Mutational study of a nanobody designed against an Lrp/AsnC family regulator

The target was an Lrp/AsnC family transcriptional regulator from Thalassovita, possibly a single domain of it.

Target sequence: MTTCVFVQIRCKPGTTYRVAEDITLREIHSELYSTSGDYDLLMKLYIPSDQDVGKFINDHLLDIPGIERSLTTLTFKAF

Starting nanobody, numbered sequentially along the chain: DVQLVESGGGLVQPGGSLRLSCAASESISGIIYDAWYRQGPGEQRELVAVIFMTGRISYADSVKGRFTISRDNAKNMVYLLMSNLRPEDTAVYYCNRGRNAPWGQGTQVTVSS

Structure prediction before any mutation:
Amino acid sequence: MTTCVFVQIRCKPGTTYRVAEDITLREIHSELYSTSGDYDLLMKLYIPSDQDVGKFINDHLLDIPGIERSLTTLTFKAF
Amino acid sequence: DVQLVESGGGLVQPGGSLRLSCAASESISGIIYDAWYRQGPGEQRELVAVIFMTGRISYADSVKGRFTISRDNAKNMVYLLMSNLRPEDTAVYYCNRGRNAPWGQGTQVTVSS
């Protein structure tokens, strides 16, 4: 059983594609997009329901060079 | 819809070579990478090789030095050259252009004496 989570990622200038490649190599996402606005990437992923979402993101994402900040959005019900 | 069609699999002896091909039905701008995955019997699908739009290439540790991914953008083709094949390379091989893209049928590679 998994929880669907979205993460918006702000990257240092000039690093967005490298960050996206590094995320791809970690094989943690189901979908990954470049976006306009205050954030550079939008990631969709599924996290095992018995895991701490904040810890999962910290352990598997935030050590990637180039990430300045992230915003995690939990989901509850798909329509 | 863009369709990806894998070909080039077959039965080969240990130490042998095969070249897999992946054809797309049309060119797609904006894709981040082309990749080969494989899935052995009772196993999860694993990433084998990836070539990013930037030209960066990465391989699974188990195939480094034996497999080579390449891309021909003019023909919209992706290749996986497999050398020095081992029985543990036996799997169905798939190409893909993103985790949200549909999977094709794959092509079976069987390495046995």
């Amino acid at each position: 059983m998994t929880t669907c989570v979205f993460v918006q990622i702000r990257c240092k200038p000039g690093t967005t594609y490298r960050v996206a490649e590094d995320i791809t190599l970690r094989e943690i996402h189901s979908e990954l997009y470049s976006t306009s606005g205050d954030y550079d990437l939008l990631m969709k992923l599924y996290i095992p329901s018995d895991q701490d979402v904040g810890k999962f993101i910290n352990d598997h994402l935030l050590d990637i060079p180039g990430i300045e900040r992230s915003l995690t959005t939990l989901t509850f019900k798909a329509f | 819809d863009v369709q990806l069609v894998e070909s080039g699999g077959g039965l080969v002896q240990p130490g042998g070579s095969l070249r897999l091909s992946c054809a797309a039905s049309e060119s797609i701008s904006g894709i981040i990478y082309d990749a080969w995955y494989r899935q052995g019997p009772g196993e999860q699908r694993e990433l084998v090789a990836v070539i990013f739009m930037t030209g960066r290439i990465s391989y699974a540790d188990s195939v480094k030095g034996r497999f080579t991914i390449s891309r021909d953008n003019a023909k919209n083709m992706v290749y996986l050259l497999m050398s020095n094949l081992r029985p543990e390379d036996t799997a169905v091989y798939y190409c893909n252009r993103g985790r949200n893209a549909p999977w094709g049928q794959g092509t079976q590679v069987t390495v046995s004496s």

All structures and outcomes described here were predicted by computation, not measured in an assay.

The first trial combined I to V at position 32 and Y to F at position 33, in CDR1, with F to Y at position 52, in CDR2. Binder I32 had made no steady contact, Y33 had rested on target T24, and F52 had lain against target E21, T24 and L25. The triple variant showed essentially unchanged predicted binding. The nanobody shifted, with V32 reaching T24, F33 covering T24, L25 and E27, and Y52 keeping only E21 and L25. Binder M53 and T54 gained contacts, while L47 and S58 lost theirs and R56 gave up its salt bridge to target D22. Gains and losses apparently balanced, and the starting design was kept.

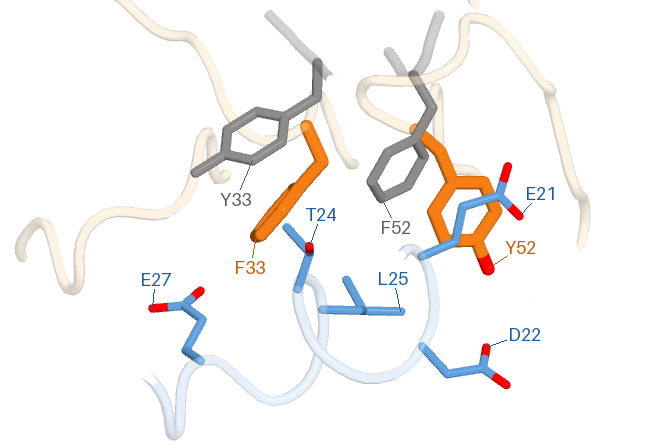
The F52Y and Y33F mutations near target E21, D22, T24, L25 and E27, with old side chains in gray, new ones in orange and target residues in blue. The close-ups each come from a single predicted structure, whose polar contacts are dashed; only those that persist from model to model count as bonds in the text.

The second trial changed N to Q at position 100, in CDR3, where the asparagine had only grazed target S30, E31 and Y33. With N100Q, the modelled complex seemed just as tightly bound. The glutamine brushed E31 alone, and binder R99 lost contact with S30. Lengthening an amide at the fringe of the interface apparently mattered little, and the mutation was not retained.

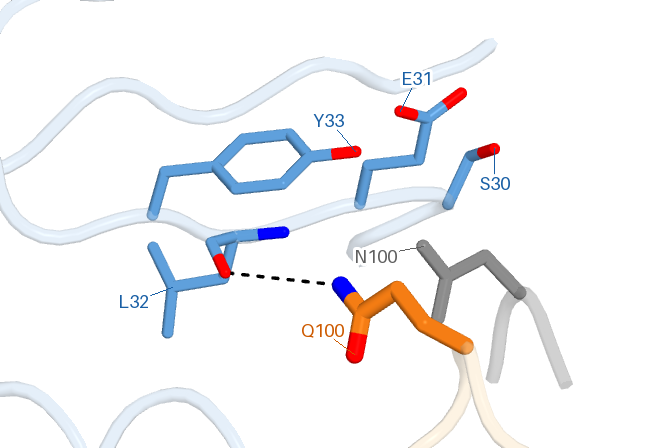
The N100Q mutation with target S30, E31, L32 and Y33.

The third trial introduced I to W at position 32, Y to A at position 33 and T to S at position 54. Binder I32 had lacked a steady partner, Y33 had touched target T24, and T54 had formed a hydrogen bond to target E21. Modelled in complex with the target, this variant was seemingly a far stronger binder. W32 lay across Y17, A20 and E21 on the target helix, A33 made no steady contact, and S54 preserved the hydrogen bond. Binder R99 lost its bond to the H29 backbone and its contact with S30. A broad indole plausibly suited the surface around the small A20, and the alanine may have made room, although no mutation was tested alone. All three were carried forward in the best design so far.

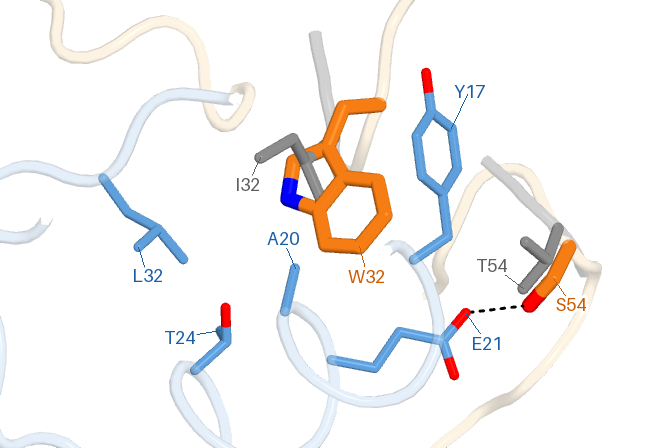
The I32W and T54S mutations with target Y17, A20, E21, T24 and L32.

The fourth trial made the mutations F to N at position 52, R to N at position 56 and N to I at position 100. Binder F52 had covered target E21, T24 and L25, and N100 now rested on target Y33. Binder R56 had formed salt bridges with E21 and D22 while lying against the like-charged R18. The variant showed greatly reduced predicted binding, and no reliable pose emerged. Removing both an aromatic surface and a charge complementary to two carboxylates was a likely cause, but the individual effects could not be separated. The variant was discarded.

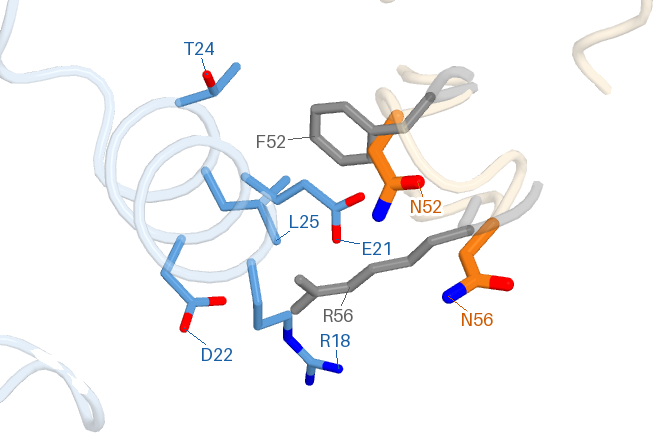
The R56N and F52N mutations, laid onto the earlier design's pose, with target R18, E21, D22, T24 and L25.

The fifth trial changed only F to W at position 52, replacing the phenyl ring that sat on target E21, T24 and L25. With F52W, the complex seemed far more loosely bound in the prediction. The nanobody could not be placed with confidence, so the new contacts were unknown. Aromatic character was evidently not enough, and the larger indole may not have fitted the available space. Phenylalanine was kept.

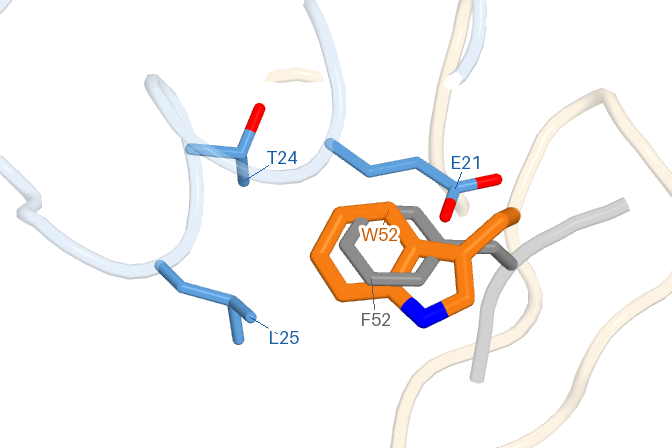
The F52W mutation with target E21, T24 and L25.

The sixth trial changed S to G at position 54, where the serine had been hydrogen bonded to target E21. The S54G variant was seemingly a weaker binder when modelled with the target. Glycine made no steady contact. Its lack of a hydroxyl for the carboxylate was the simplest explanation, although a more flexible CDR2 could also have contributed. Serine stayed.

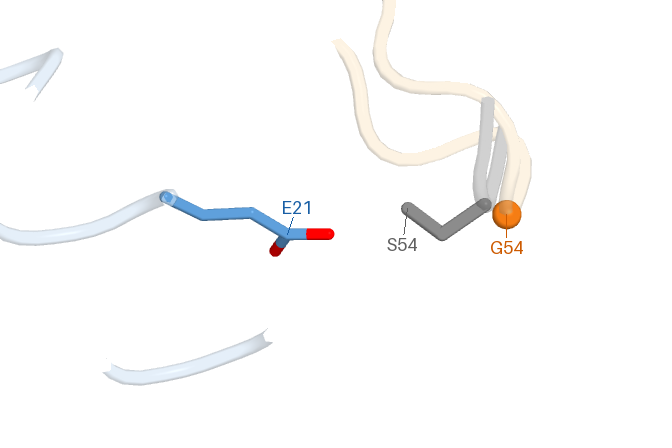
The S54G mutation with target E21.

The seventh trial combined F to L at position 52, S to K at position 58 and N to Q at position 100. Binder F52 had contacted target E21, T24 and L25, S58 had touched L25, and N100 had touched target Y33. The variant showed a large fall in predicted binding and had no dependable pose. Since N100Q had been neutral in the starting design, suspicion fell on the other two mutations: leucine lacked the flat face of a ring, and lysine would have put a long, charged chain beside the nonpolar L25. Neither was isolated, and none of the three was retained.

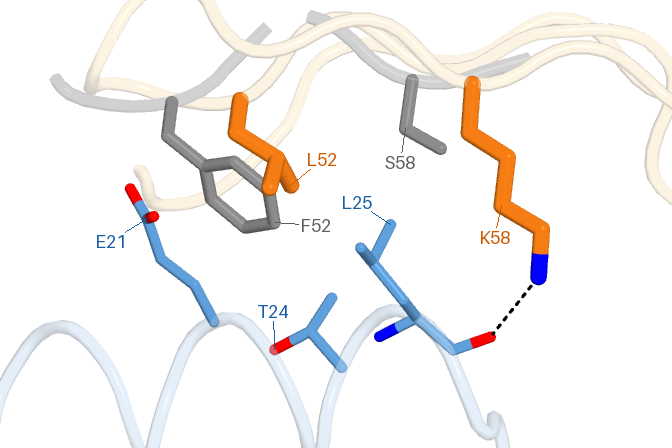
The F52L and S58K mutations with target E21, T24 and L25.

The eighth trial changed V to T at position 50, in CDR2, where valine had scarcely reached target L25. With V50T, the modelled complex seemed more tightly bound. Threonine settled against L25, and hydrogen bonds appeared from binder W32 to target T24 and from framework Y37 to target E27, while a backbone hydrogen bond between binder L47 and E27 disappeared. Because threonine is close to valine in size, the benefit probably came from a subtle reseating of the surrounding interface. This variant became the best design so far.

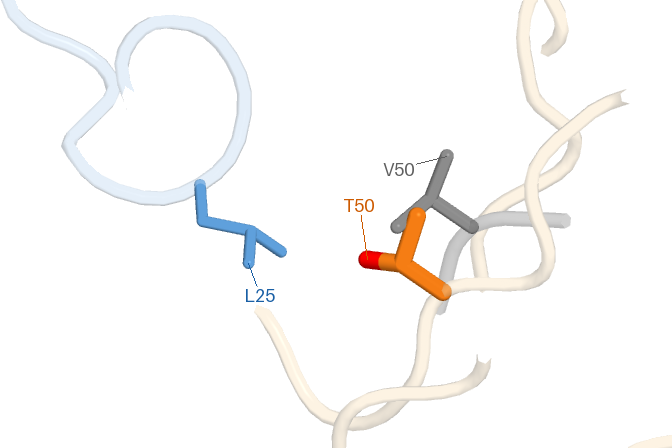
The V50T mutation with target L25.

The ninth trial changed M to L at position 53. The methionine had touched target Y17 in the starting design but by now had no steady partner. In the modelled complex, the M53L variant was seemingly no different as a binder. Leucine also stayed clear of the target, which probably explained the indifference, and methionine was kept.

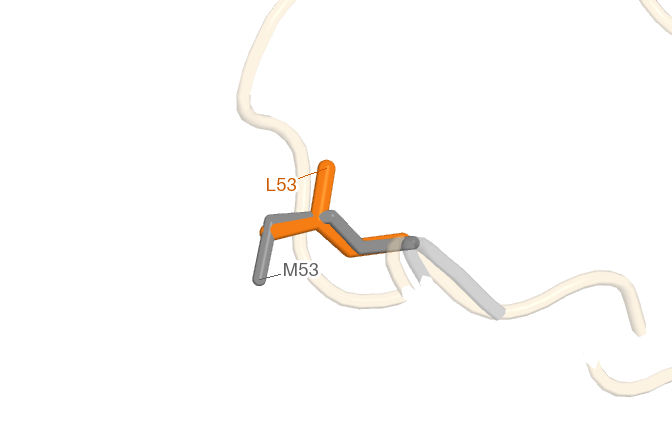
The M53L mutation, with no target residue close enough to be drawn.

The tenth trial made F to Y at position 52 by itself, again at the ring covering target E21, T24 and L25. The F52Y variant showed sharply reduced predicted binding, with no trustworthy pose, and was rejected. Tyrosine had been tolerated in the first trial, but alongside different neighbours and in a shifted pose. The interface built around W32 may have left no room for an added hydroxyl, a reading consistent with the result for tryptophan.

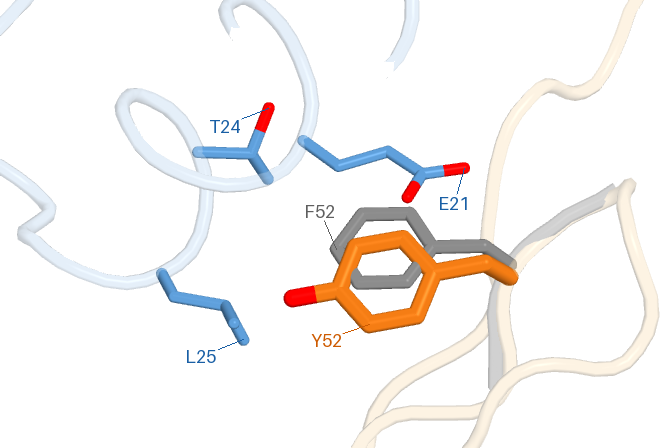
The F52Y mutation, laid onto the earlier design's pose, with target E21, T24 and L25.

The eleventh trial changed R to T at position 99, in CDR3, where arginine had lain against target H29. With R99T, the predicted complex seemed more loosely bound. Threonine made no steady contact, probably because it was too short, and it also removed a positive charge near a largely acidic surface. Arginine was retained.

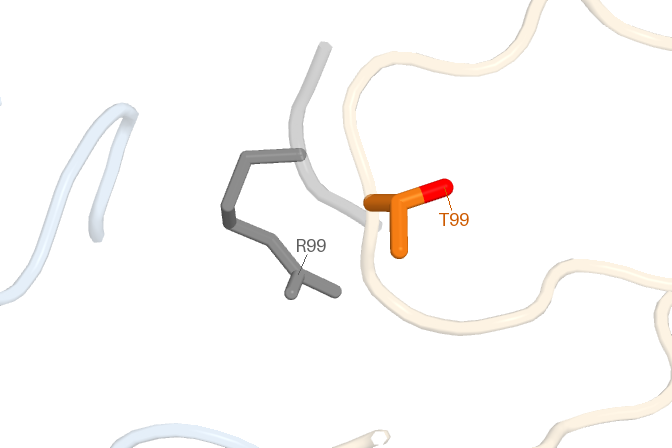
The R99T mutation, with the old binder laid onto the new pose and no target residue close enough to be drawn.

The twelfth trial changed S to E at position 54, replacing the hydrogen bond partner of target E21. Modelled with the target, the S54E variant was seemingly a weaker binder. The glutamate only skimmed Y17 and E21, and the hydrogen bond was gone. A carboxylate could not readily donate such a bond and may also have been repelled by E21. The mutation was dropped.

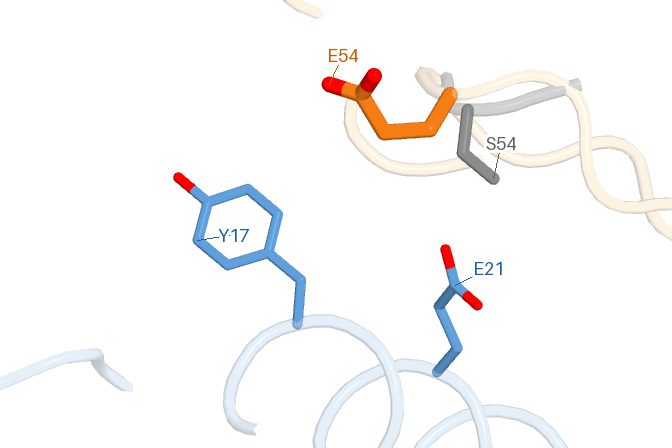
The S54E mutation with target Y17 and E21.

The thirteenth trial changed S to K at position 54, the same serine that bonded to target E21. The S54K variant showed much lower predicted binding and could not be positioned reliably. Lysine might in principle have paired with E21, so opposite charge was evidently insufficient. Together with the glycine and glutamate results, this suggested a need for a short hydrogen bond donor, and serine remained.

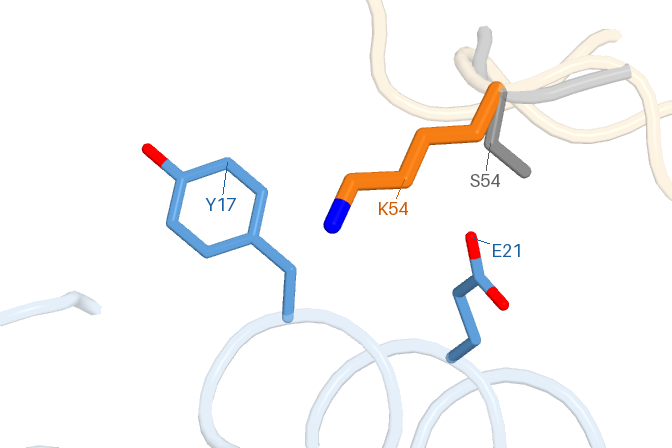
The S54K mutation, laid onto the earlier design's pose, with target Y17 and E21.

The fourteenth trial combined W to L at position 32, A to Y at position 33 and S to T at position 54. Binder W32 had covered target Y17, A20 and E21 and bonded to T24, A33 had had no steady partner, and S54 had bonded to E21. With these mutations, the modelled complex seemed far more loosely bound. L32 made only glancing contact with the tryptophan's four partners, binder Y33 touched T24, and T54 kept the bond to E21. Binder Y37 lost its bond to E27. The contacts pointed to loss of the indole, although crowding by the restored tyrosine could not be excluded. The variant was set aside.

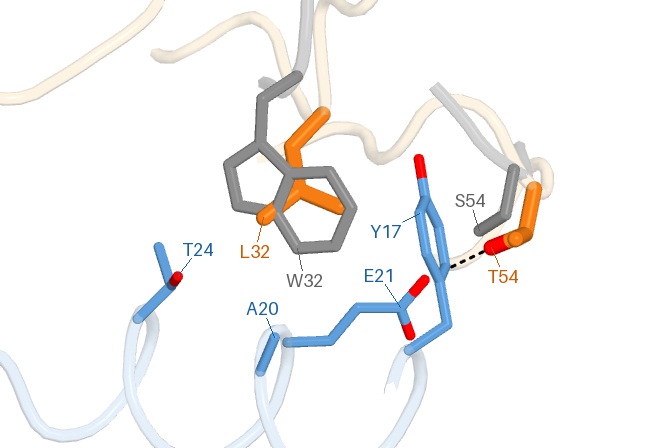
The W32L and S54T mutations with target Y17, A20, E21 and T24.

The fifteenth trial introduced T to D at position 50, F to S at position 52 and R to M at position 56. Binder T50 had rested on target L25, F52 on E21, T24 and L25, and R56 on R18 and E21, with salt bridges to E21 and D22. The variant was seemingly a far weaker binder in the prediction, and its placement was uncertain. A carboxylate beside L25, the missing ring and the loss of the arginine's charge could each have contributed. None was carried forward.

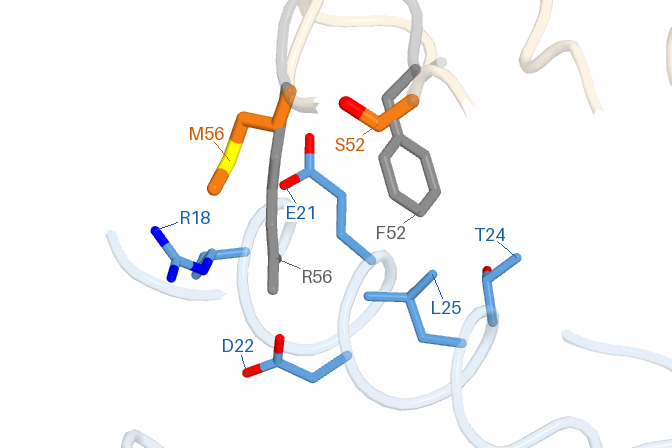
The R56M and F52S mutations, laid onto the earlier design's pose, with target R18, E21, D22, T24 and L25.

The sixteenth trial changed D to L at position 34, in CDR1, where aspartate had made no steady contact. The D34L variant showed improved predicted binding. Leucine had no steady partner either, but binder Y37 now lay against target E27, and N100 formed a hydrogen bond to the backbone of H29. Direct contacts at position 34 did not explain the gain. Removing a negative charge near an acidic target, or improving packing within the nanobody, may have been responsible. The mutation was kept.

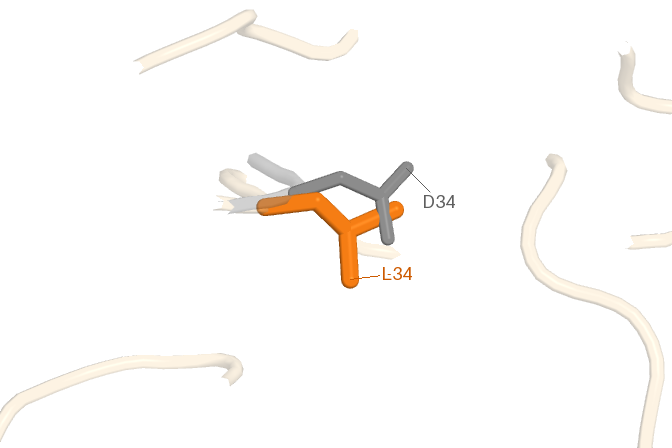
The D34L mutation, with no target residue close enough to be drawn.

This variant was the best design overall, carrying I32W, Y33A, D34L, V50T and T54S. Its interface was modelled with confidence, and its predicted binding was far better than that of the starting design.

Final sequence: DVQLVESGGGLVQPGGSLRLSCAASESISGIWALAWYRQGPGEQRELVATIFMSGRISYADSVKGRFTISRDNAKNMVYLLMSNLRPEDTAVYYCNRGRNAPWGQGTQVTVSS

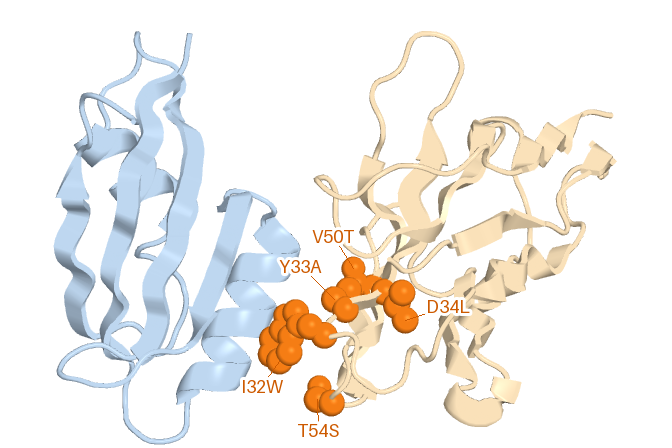
The whole final complex, with the target in pale blue, the binder in pale orange and side chains that differ from the start as orange spheres.

The predictions favored a binder that covered the target helix from Y17 to L25 with two aromatic side chains. Tryptophan at position 32, accompanied by alanine at 33, spanned Y17, A20 and E21 and bonded to T24. Phenylalanine at 52 covered E21, T24 and L25, with the small T50 and S58 also against L25. Around these, the target's acidic residues were met by donors and positive charges: a short hydroxyl at 54 for E21, arginine at 56 for E21 and D22, and framework Y37 and arginine at 99 for E27. Binder L47 also rested on E27, and N100 bonded to the H29 backbone. The roles of positions 32, 33, 56 and 58 were less certain, since they were varied only in combination.

The predictions disfavored replacing F52 once W32 was present, even with another aromatic residue, as well as glycine or a long charged side chain at 54 and threonine in place of R99. Leucine was preferred to aspartate at 34 despite making no steady contact, whereas the conservative mutations tried singly at 53 and 100 made little difference.